# Designing a minibinder against a putative AbaA-like regulatory protein

The target is a putative AbaA-like regulatory protein from Actinokineospora.

Target sequence: MVDGPDEPGADGGPAMAEVVLGVEAPGVPPASDLRRELTRRLADLGPDRLDVLHLVCGEFLANAREHGGGVRGVRVGRTAQPDVLRVEVDDHSPVLPVVMPKDIEAVTGRGMFLVESLSLAWGATPAHEGKTVWAAVPCDPIPPRPVPTDAQSGAQSAG

Starting binder sequence: SRRERRKAIRKAKREEKRLKKRLKEAIKRIEKMDDFSDEQKELIISLAITNYYRKVKAIREAVA

In silico complex, binder last:
């Protein structure tokens, strides 16, 4: 489990135990085909967890294309934690998007805010030809929503 | 040591505030997304809030 930004360089996420989908360039299909195939292979998750998975994958793919020099590979798999999936995307950029003060994320304009909010953990590791970004995505059944303290949802000030 | 524990508690409080601010920013981005229905946005936001509380709980347990 990632304890936040003071554990740099460690891949603290759960390891992929069973690859559900793995593709590598030049055979990486369009994002819509990846979504369709993930839906087929992970139909047991249900539509709400699949929507979250597609969002996380979509953010990683967009970042790889827009900031990472293209997609080298995509892997989605089950972990030893039955309620957690692991998503990995390889790109061509060795620049690691480690969790940093908020100012660095404002400079990039994308910041991985969505991935961080929808994942239990995320990070990046260097690779010979670029990097791998990864996320640990919950896939447990979604409980009924709690009633928020105010009408506009946001982090509760009471904490 | 007591000094190290107090330092860890202060760090944990800063991290909780950072996570809260990042959650608020994520919610704003989710609300602006054009390719999701209002129902999908509400679900995504509720999951982000749930993850925030899970992370805060873990932070607090690490310094307890």

All structures and effects on binding here are computed, so they are plausible estimates rather than measurements.

## R22P and R54K

Q: In the starting binder, our reference, Arg22 in helix 1 lies against target Phe113 and forms a salt bridge with Glu116. Arg54 in helix 2 pairs with target Asp140, close to the like-charged Arg49. What happens with proline and lysine in their places?

A: The pair is predicted to be neutral, and the reference stays. The binder shifts, and Pro22 makes no lasting contact. Lys54 keeps both charge interactions and touches target Leu120. New contacts from binder Arg29 to target Met100, Lys102 and Glu105 may offset the losses.

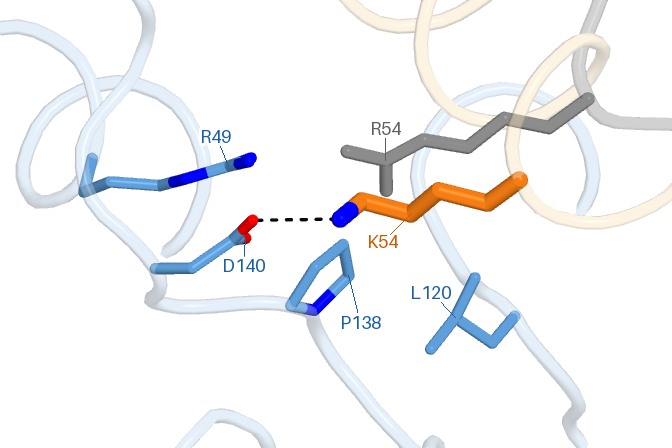
R54K beside target Arg49, Leu120, Pro138 and Asp140, with the old side chain gray, the new one orange and target residues blue. These views use one predicted model apiece and draw its polar contacts as dashes; the text goes by what most predictions agree on, which may be fewer bonds.

## Q40R and N51F

Q: In helix 2, binder Gln40 hydrogen-bonds to target Asp51, and binder Asn51 to the target backbone at Ser117 and Leu118. How do arginine and phenylalanine compare?

A: Predicted binding is weaker, so neither is kept. Arg40 forms a salt bridge with target Asp51, and Phe51 rests on Leu118, Ser119 and Leu120. A phenyl ring cannot replace the amide's hydrogen bonds, which may explain the loss, though neither mutation is tested alone.

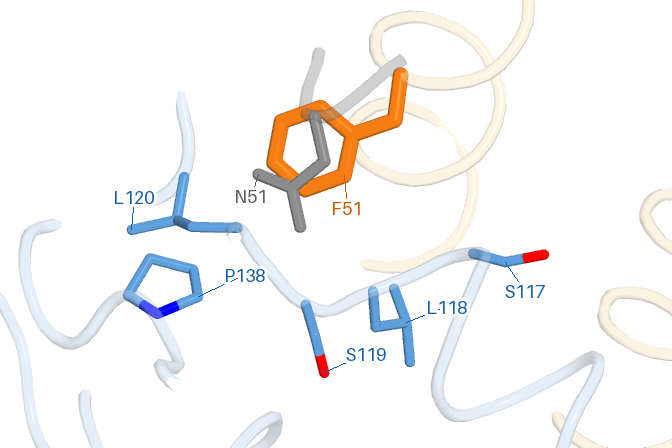
N51F with target Ser117, Leu118, Ser119 and Leu120.

## E42D

Q: Binder Glu42, in helix 2, forms a salt bridge with target Arg145. What if the acid is shortened to aspartate?

A: Predicted binding is about the same, and Glu42 stays. The binder moves and Asp42 finds no stable partner, suggesting that this bridge contributes little.

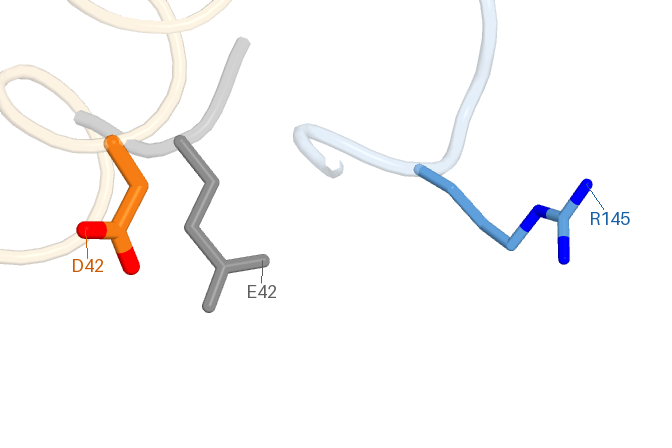
E42D with target Arg145.

## R22V

Q: What does valine do in place of binder Arg22, which contacts target Phe113 and pairs with Glu116?

A: It is predicted to boost binding greatly, and this variant becomes the reference. Val22 packs against both helical target residues, while the binder resettles and its Arg54 leaves Arg49 and Asp140. Compact hydrophobic packing seems to suit this spot better than a long, flexible cation. Proline is compact too, but held no contact here.

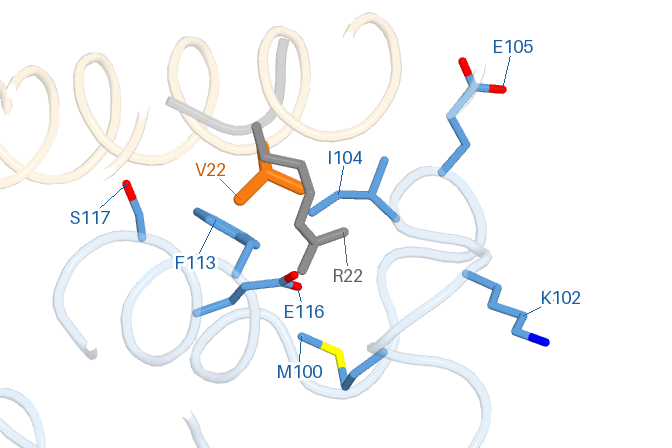
R22V with nearby target residues, including Met100, Phe113, Glu116 and Ser117.

## E25K and F36Y

Q: Binder Glu25 in helix 1 touches target Phe113, and Phe36 in the connecting loop lies on target Asp51 and Leu55. What follows from reversing the first residue's charge and adding a hydroxyl to the second?

A: The variant outperforms the reference in silico, and both mutations are carried forward. Lys25 and Tyr36 keep the same partners, so the contacts do not explain the gain. Lysine may be a better neighbor for an aromatic ring, but either mutation could be responsible.

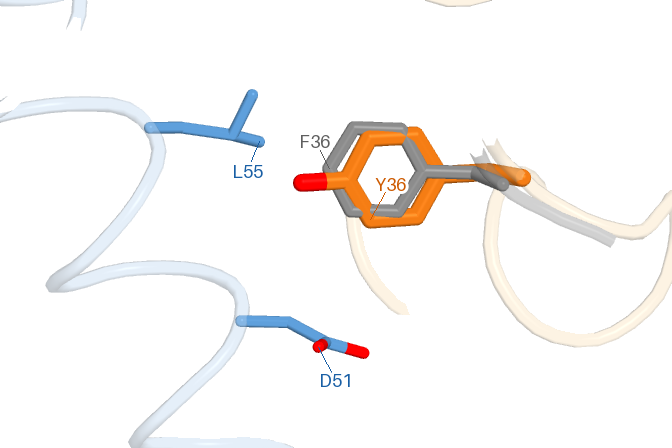
F36Y with target Asp51 and Leu55.

## K11R

Q: Binder Lys11, early in helix 1, has no regular contact with the target. Does arginine change anything?

A: The mutation is predicted to be neutral and is not adopted. Arg11 also stays clear of the target, and the charge is unchanged.

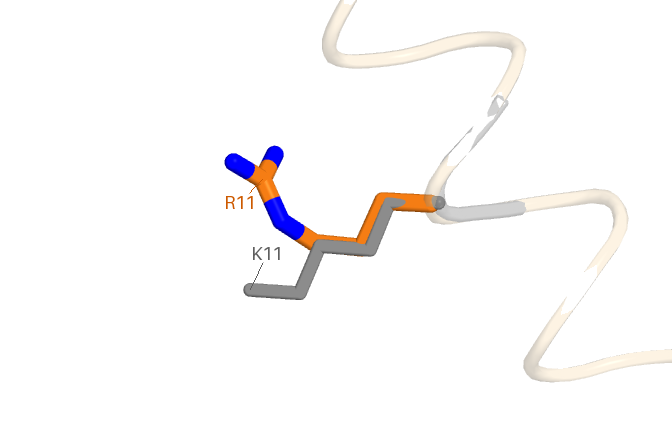
K11R, with the old binder overlaid on the new pose and no target residue close enough to draw.

## L23Y

Q: Binder Leu23 in helix 1 only grazes target Ser117. How does the larger, hydrogen-bonding tyrosine fare?

A: It is predicted to diminish binding, so leucine remains. Tyr23 lies against Ser117 and hydrogen-bonds to the target backbone at Glu116 and Ser117. However, the binder shifts and its Lys55 loses contact with target Leu120. The new bonds may come at the expense of the overall fit.

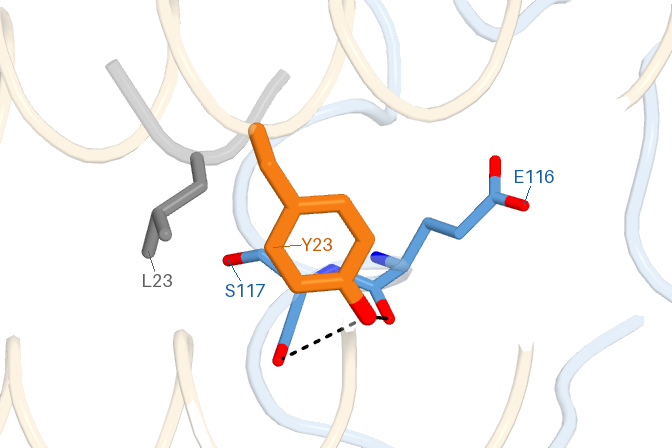
L23Y with target Glu116 and Ser117.

## R29F, L43G and T50E

Q: Binder Arg29 in helix 1 now pairs with target Glu59 but sits near the positive Arg110. In helix 2, Leu43 touches target Asp48, and Thr50 has no consistent partner. What do phenylalanine, glycine and glutamate do together?

A: Predicted binding is stronger, and all three enter the reference. Phe29 packs against target Arg110, Phe113 and Leu114, replacing a charge repulsion with a plausible aromatic fit. Gly43 hardly reaches Asp48, while binder Leu47 gains contacts with Asp48 and Arg49, perhaps using the freed space. Glu50 meets the target loop at Pro143 and Pro144. The credit cannot be divided from this variant alone.

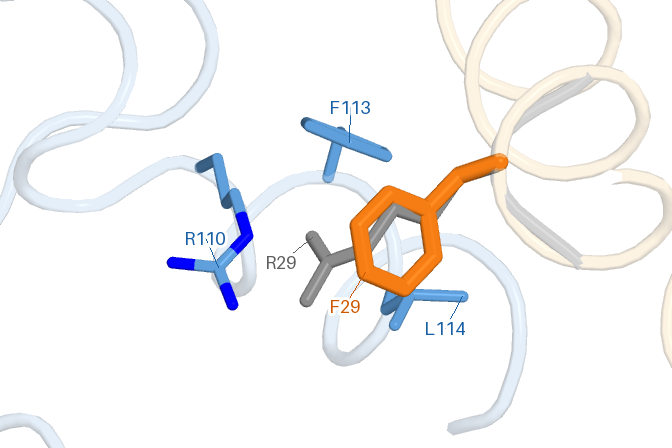
R29F with target Arg110, Phe113 and Leu114, the old binder overlaid on the new pose.

## L47Y and N51D

Q: In helix 2, binder Leu47 nestles against target Asp48, Arg49, Val52 and Pro143, while Asn51 now bonds to the target backbone at Ser117 and Ser119. What is the effect of tyrosine and aspartate?

A: The combination is predicted to be strongly deleterious and is dropped. Tyr47 keeps Arg49 and Val52 and reaches Pro138, but loses Asp48 and Pro143. Asp51 in the binder merely brushes the target. Aspartate cannot donate hydrogen bonds to backbone carbonyls as asparagine can, and tyrosine may be too bulky; either could matter.

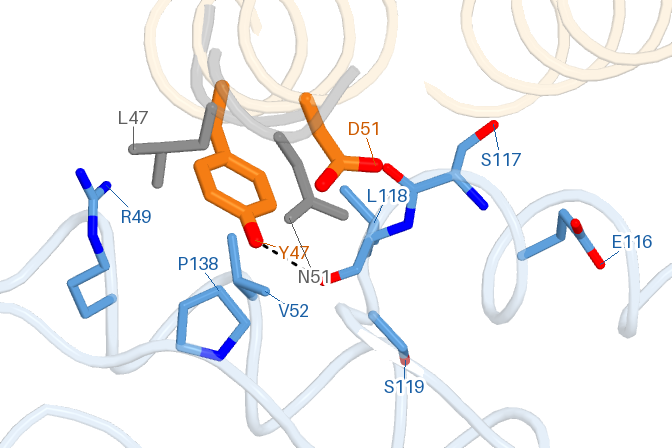
L47Y and N51D with target residues including Arg49, Val52, Ser117, Ser119 and Pro138.

## R54M

Q: In the current reference, binder Arg54 again sits between target Asp140 and Arg49. What happens with uncharged methionine?

A: Predicted binding hardly changes, and arginine is retained. Met54 has no persistent contact in the shifted complex. An attraction and a repulsion disappear together, and they may roughly cancel.

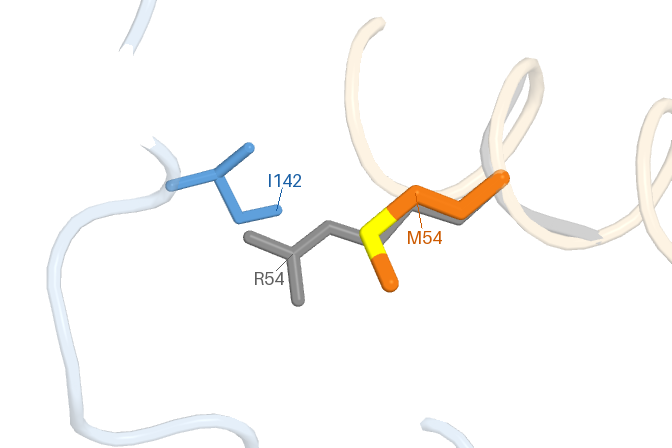
R54M with target Ile142, the old binder overlaid on the new pose.

## K55F

Q: Binder Lys55 in helix 2 hydrogen-bonds to the target backbone at Glu116 and Ser119 and rests on the strand residue Leu120. How does phenylalanine compare?

A: Predicted binding is much weaker, and lysine stays. Phe55 only skims those residues, and binder Leu47 comes away from target Asp48, Arg49 and Val52. Lysine's amino group probably anchors the binder to carbonyls at the end of the target helix, which a phenyl ring cannot do.

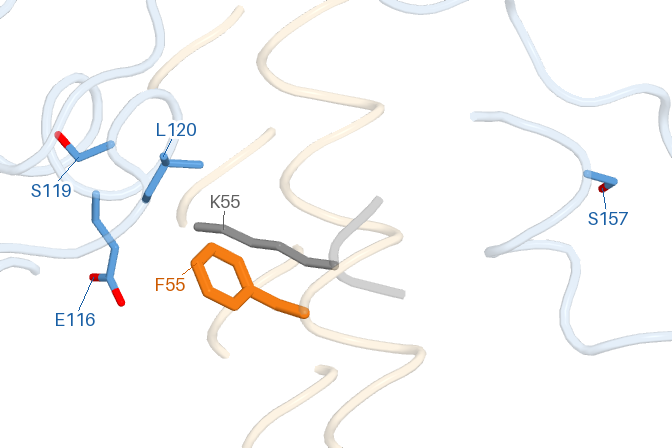
K55F with target Glu116, Ser119, Leu120 and Ser157.

## E50M

Q: Binder Glu50 lies against the target loop at Pro143 and Pro144. What does a hydrophobic methionine do there?

A: The swap is predicted to be neutral, leaving the reference unchanged. Met50 touches only Pro143, so the negative charge appears dispensable.

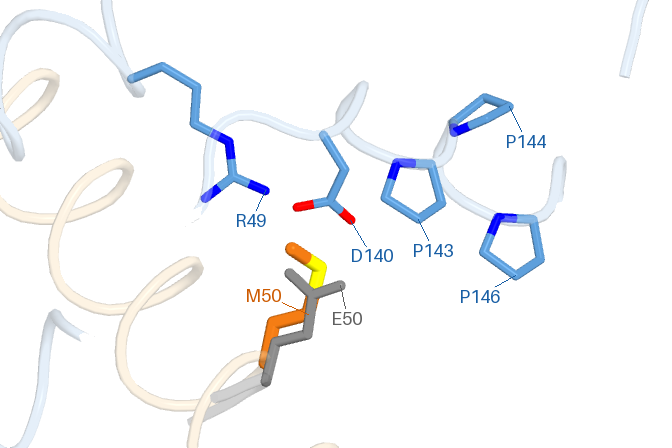
E50M with target residues including Pro143, Pro144 and Pro146.

## K21A, G43E and E61A

Q: Binder Lys21 in helix 1 and Glu61 in helix 2 have no regular target partners, and Gly43 just brushes target Asp48. What if the first two become alanine and the glycine becomes glutamate?

A: This variant underperforms badly in silico and is set aside. Ala21 grazes target Met100, Glu43 grazes Ile142, and Ala61 stays free. As the binder shifts, its Leu47 loses target Asp48 and Arg49. Added bulk and negative charge near Asp48 are a likely cause, though the alanines may contribute.

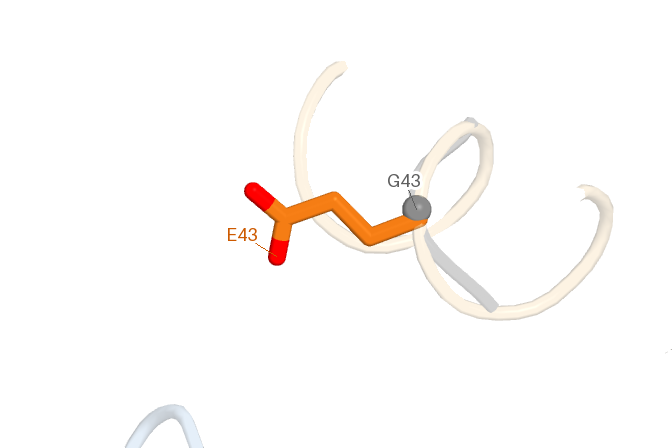
G43E, with the old binder overlaid on the new pose and no target residue close enough to draw.

## V22K and G43L

Q: Binder Val22 packs against target Phe113 and Glu116, and Gly43 sits lightly by target Asp48. How do lysine and leucine fare in their places?

A: They are predicted to diminish binding sharply, and neither is kept. Lys22 forms a salt bridge with Glu116 but loses Phe113. Leu43 contacts Asp48, while binder Leu47 loses target Arg49. Both mutations restore longer side chains like the starting ones, which fits a preference for small residues without showing which position matters more.

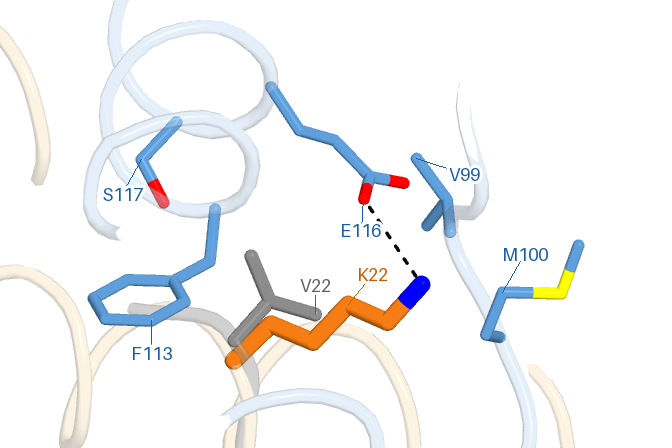
V22K with target residues including Met100, Phe113, Glu116 and Ser117.

## K57I and E61S

Q: Binder Lys57 and Glu61, late in helix 2, make no sustained target contact. What comes of isoleucine and serine?

A: Predicted binding is essentially unchanged, and the reference stands. Neither new residue engages the target, so these positions appear to lie outside the interface.

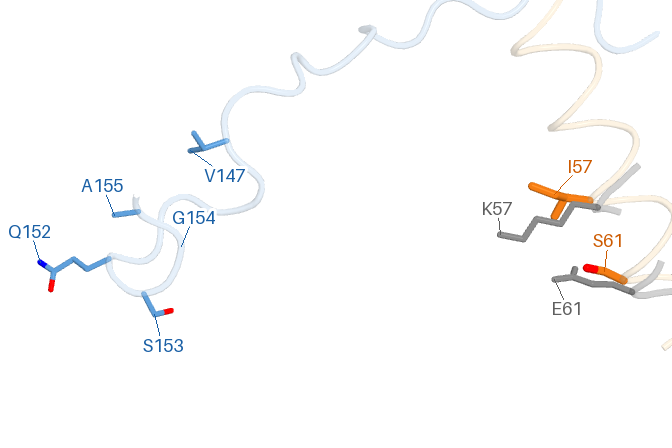
K57I and E61S with target Val147, Gln152, Ser153, Gly154 and Ala155.

## E50A

Q: Binder Glu50 reaches target Pro143 and Pro144. What if it is trimmed to alanine?

A: The effect is predicted to be neutral, and Glu50 remains. Ala50 loses both contacts, suggesting that they add little. The earlier gain therefore probably owes more to R29F, L43G or both than to T50E.

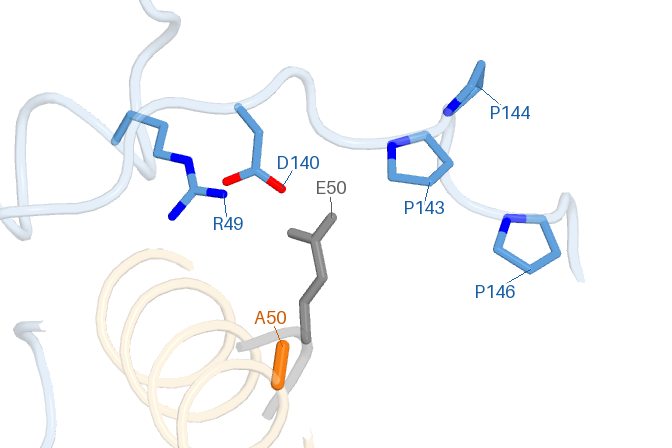
E50A with target residues including Pro143, Pro144 and Pro146.

## A26N, L47D and R54V

Q: Binder Ala26 in helix 1 lightly touches target Phe113, Leu114 and Ser117. Leu47 packs against target Asp48, Arg49, Val52 and Pro143, and Arg54 pairs with Asp140. What do asparagine, aspartate and valine do here?

A: Predicted binding is far weaker, and all three are discarded. Asn26 hydrogen-bonds to target Ser117 and the Phe113 backbone, but binder Val22 loses Glu116 and Lys25 loses Phe113. Asp47 retains only Val52, and Val54 has no firm contact. Because methionine was tolerated at position 54, the likelier causes are crowding at 26 or an acid replacing hydrophobic packing near target Asp48.

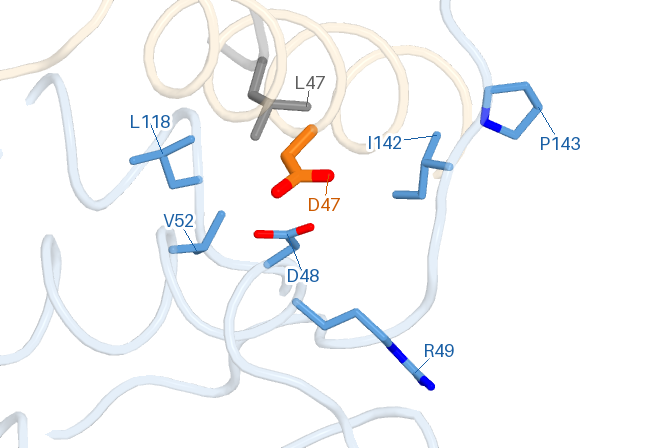
L47D with target residues including Asp48, Arg49, Val52 and Pro143.

## A48L

Q: Binder Ala48 in helix 2 makes only glancing contact with target Ser117 and Leu118. What does leucine bring?

A: It underperforms in silico, so alanine is kept. Leu48 packs against both residues, and no other contact is lost. The contacts do not explain the result, although the space may be too tight for leucine.

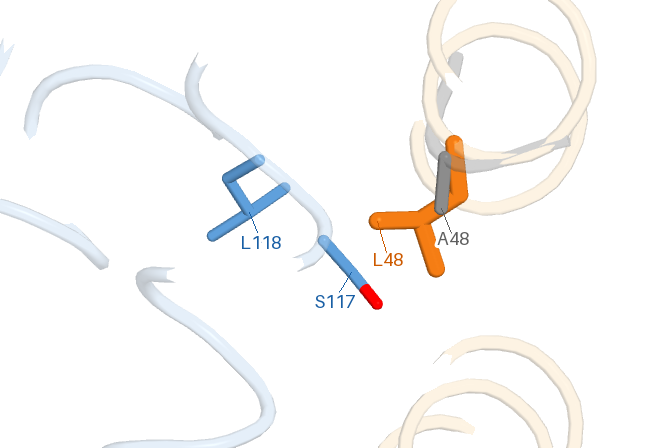
A48L with target Ser117 and Leu118.

## The final design and what the target favors

The best design carries R22V, E25K, R29F, F36Y, L43G and T50E, and its predicted binding is much stronger than that of the starting binder.

Final binder sequence: SRRERRKAIRKAKREEKRLKKVLKKAIKFIEKMDDYSDEQKEGIISLAIENYYRKVKAIREAVA

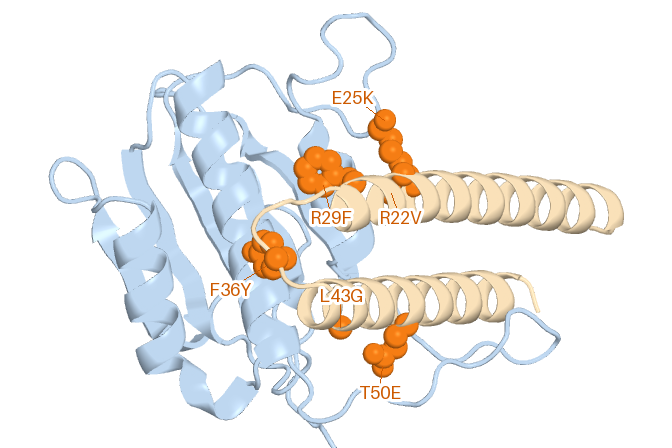
The final complex, with the target pale blue, the binder pale orange and side chains that differ from the start as orange spheres.

The predictions favor hydrophobic packing from binder helix 1 around target Phe113 and Leu114. Compact Val22 has the clearest support, with aromatic Phe29 and Ile30 extending the patch. Binder Met33, Tyr36 and Ile44 cover target Leu55.

On helix 2, they favor hydrogen-bond donors facing the target backbone from Glu116 to Ser119: Lys55 above all, and probably Asn51. Leucine appears to suit binder position 47, against target Val52 and its neighbors, with glycine at 43 leaving it room. Positions 11, 42, 50, 54, 57 and 61 tolerate at least some change.

The predictions argue against tyrosine at 23, leucine at 48 and phenylalanine at 55. Less certainly, they disfavor long cations at 22, acids at 43 or 47, and losing the amide at 51. In these models, an extra salt bridge or hydrogen bond seldom makes up for disturbing the existing fit.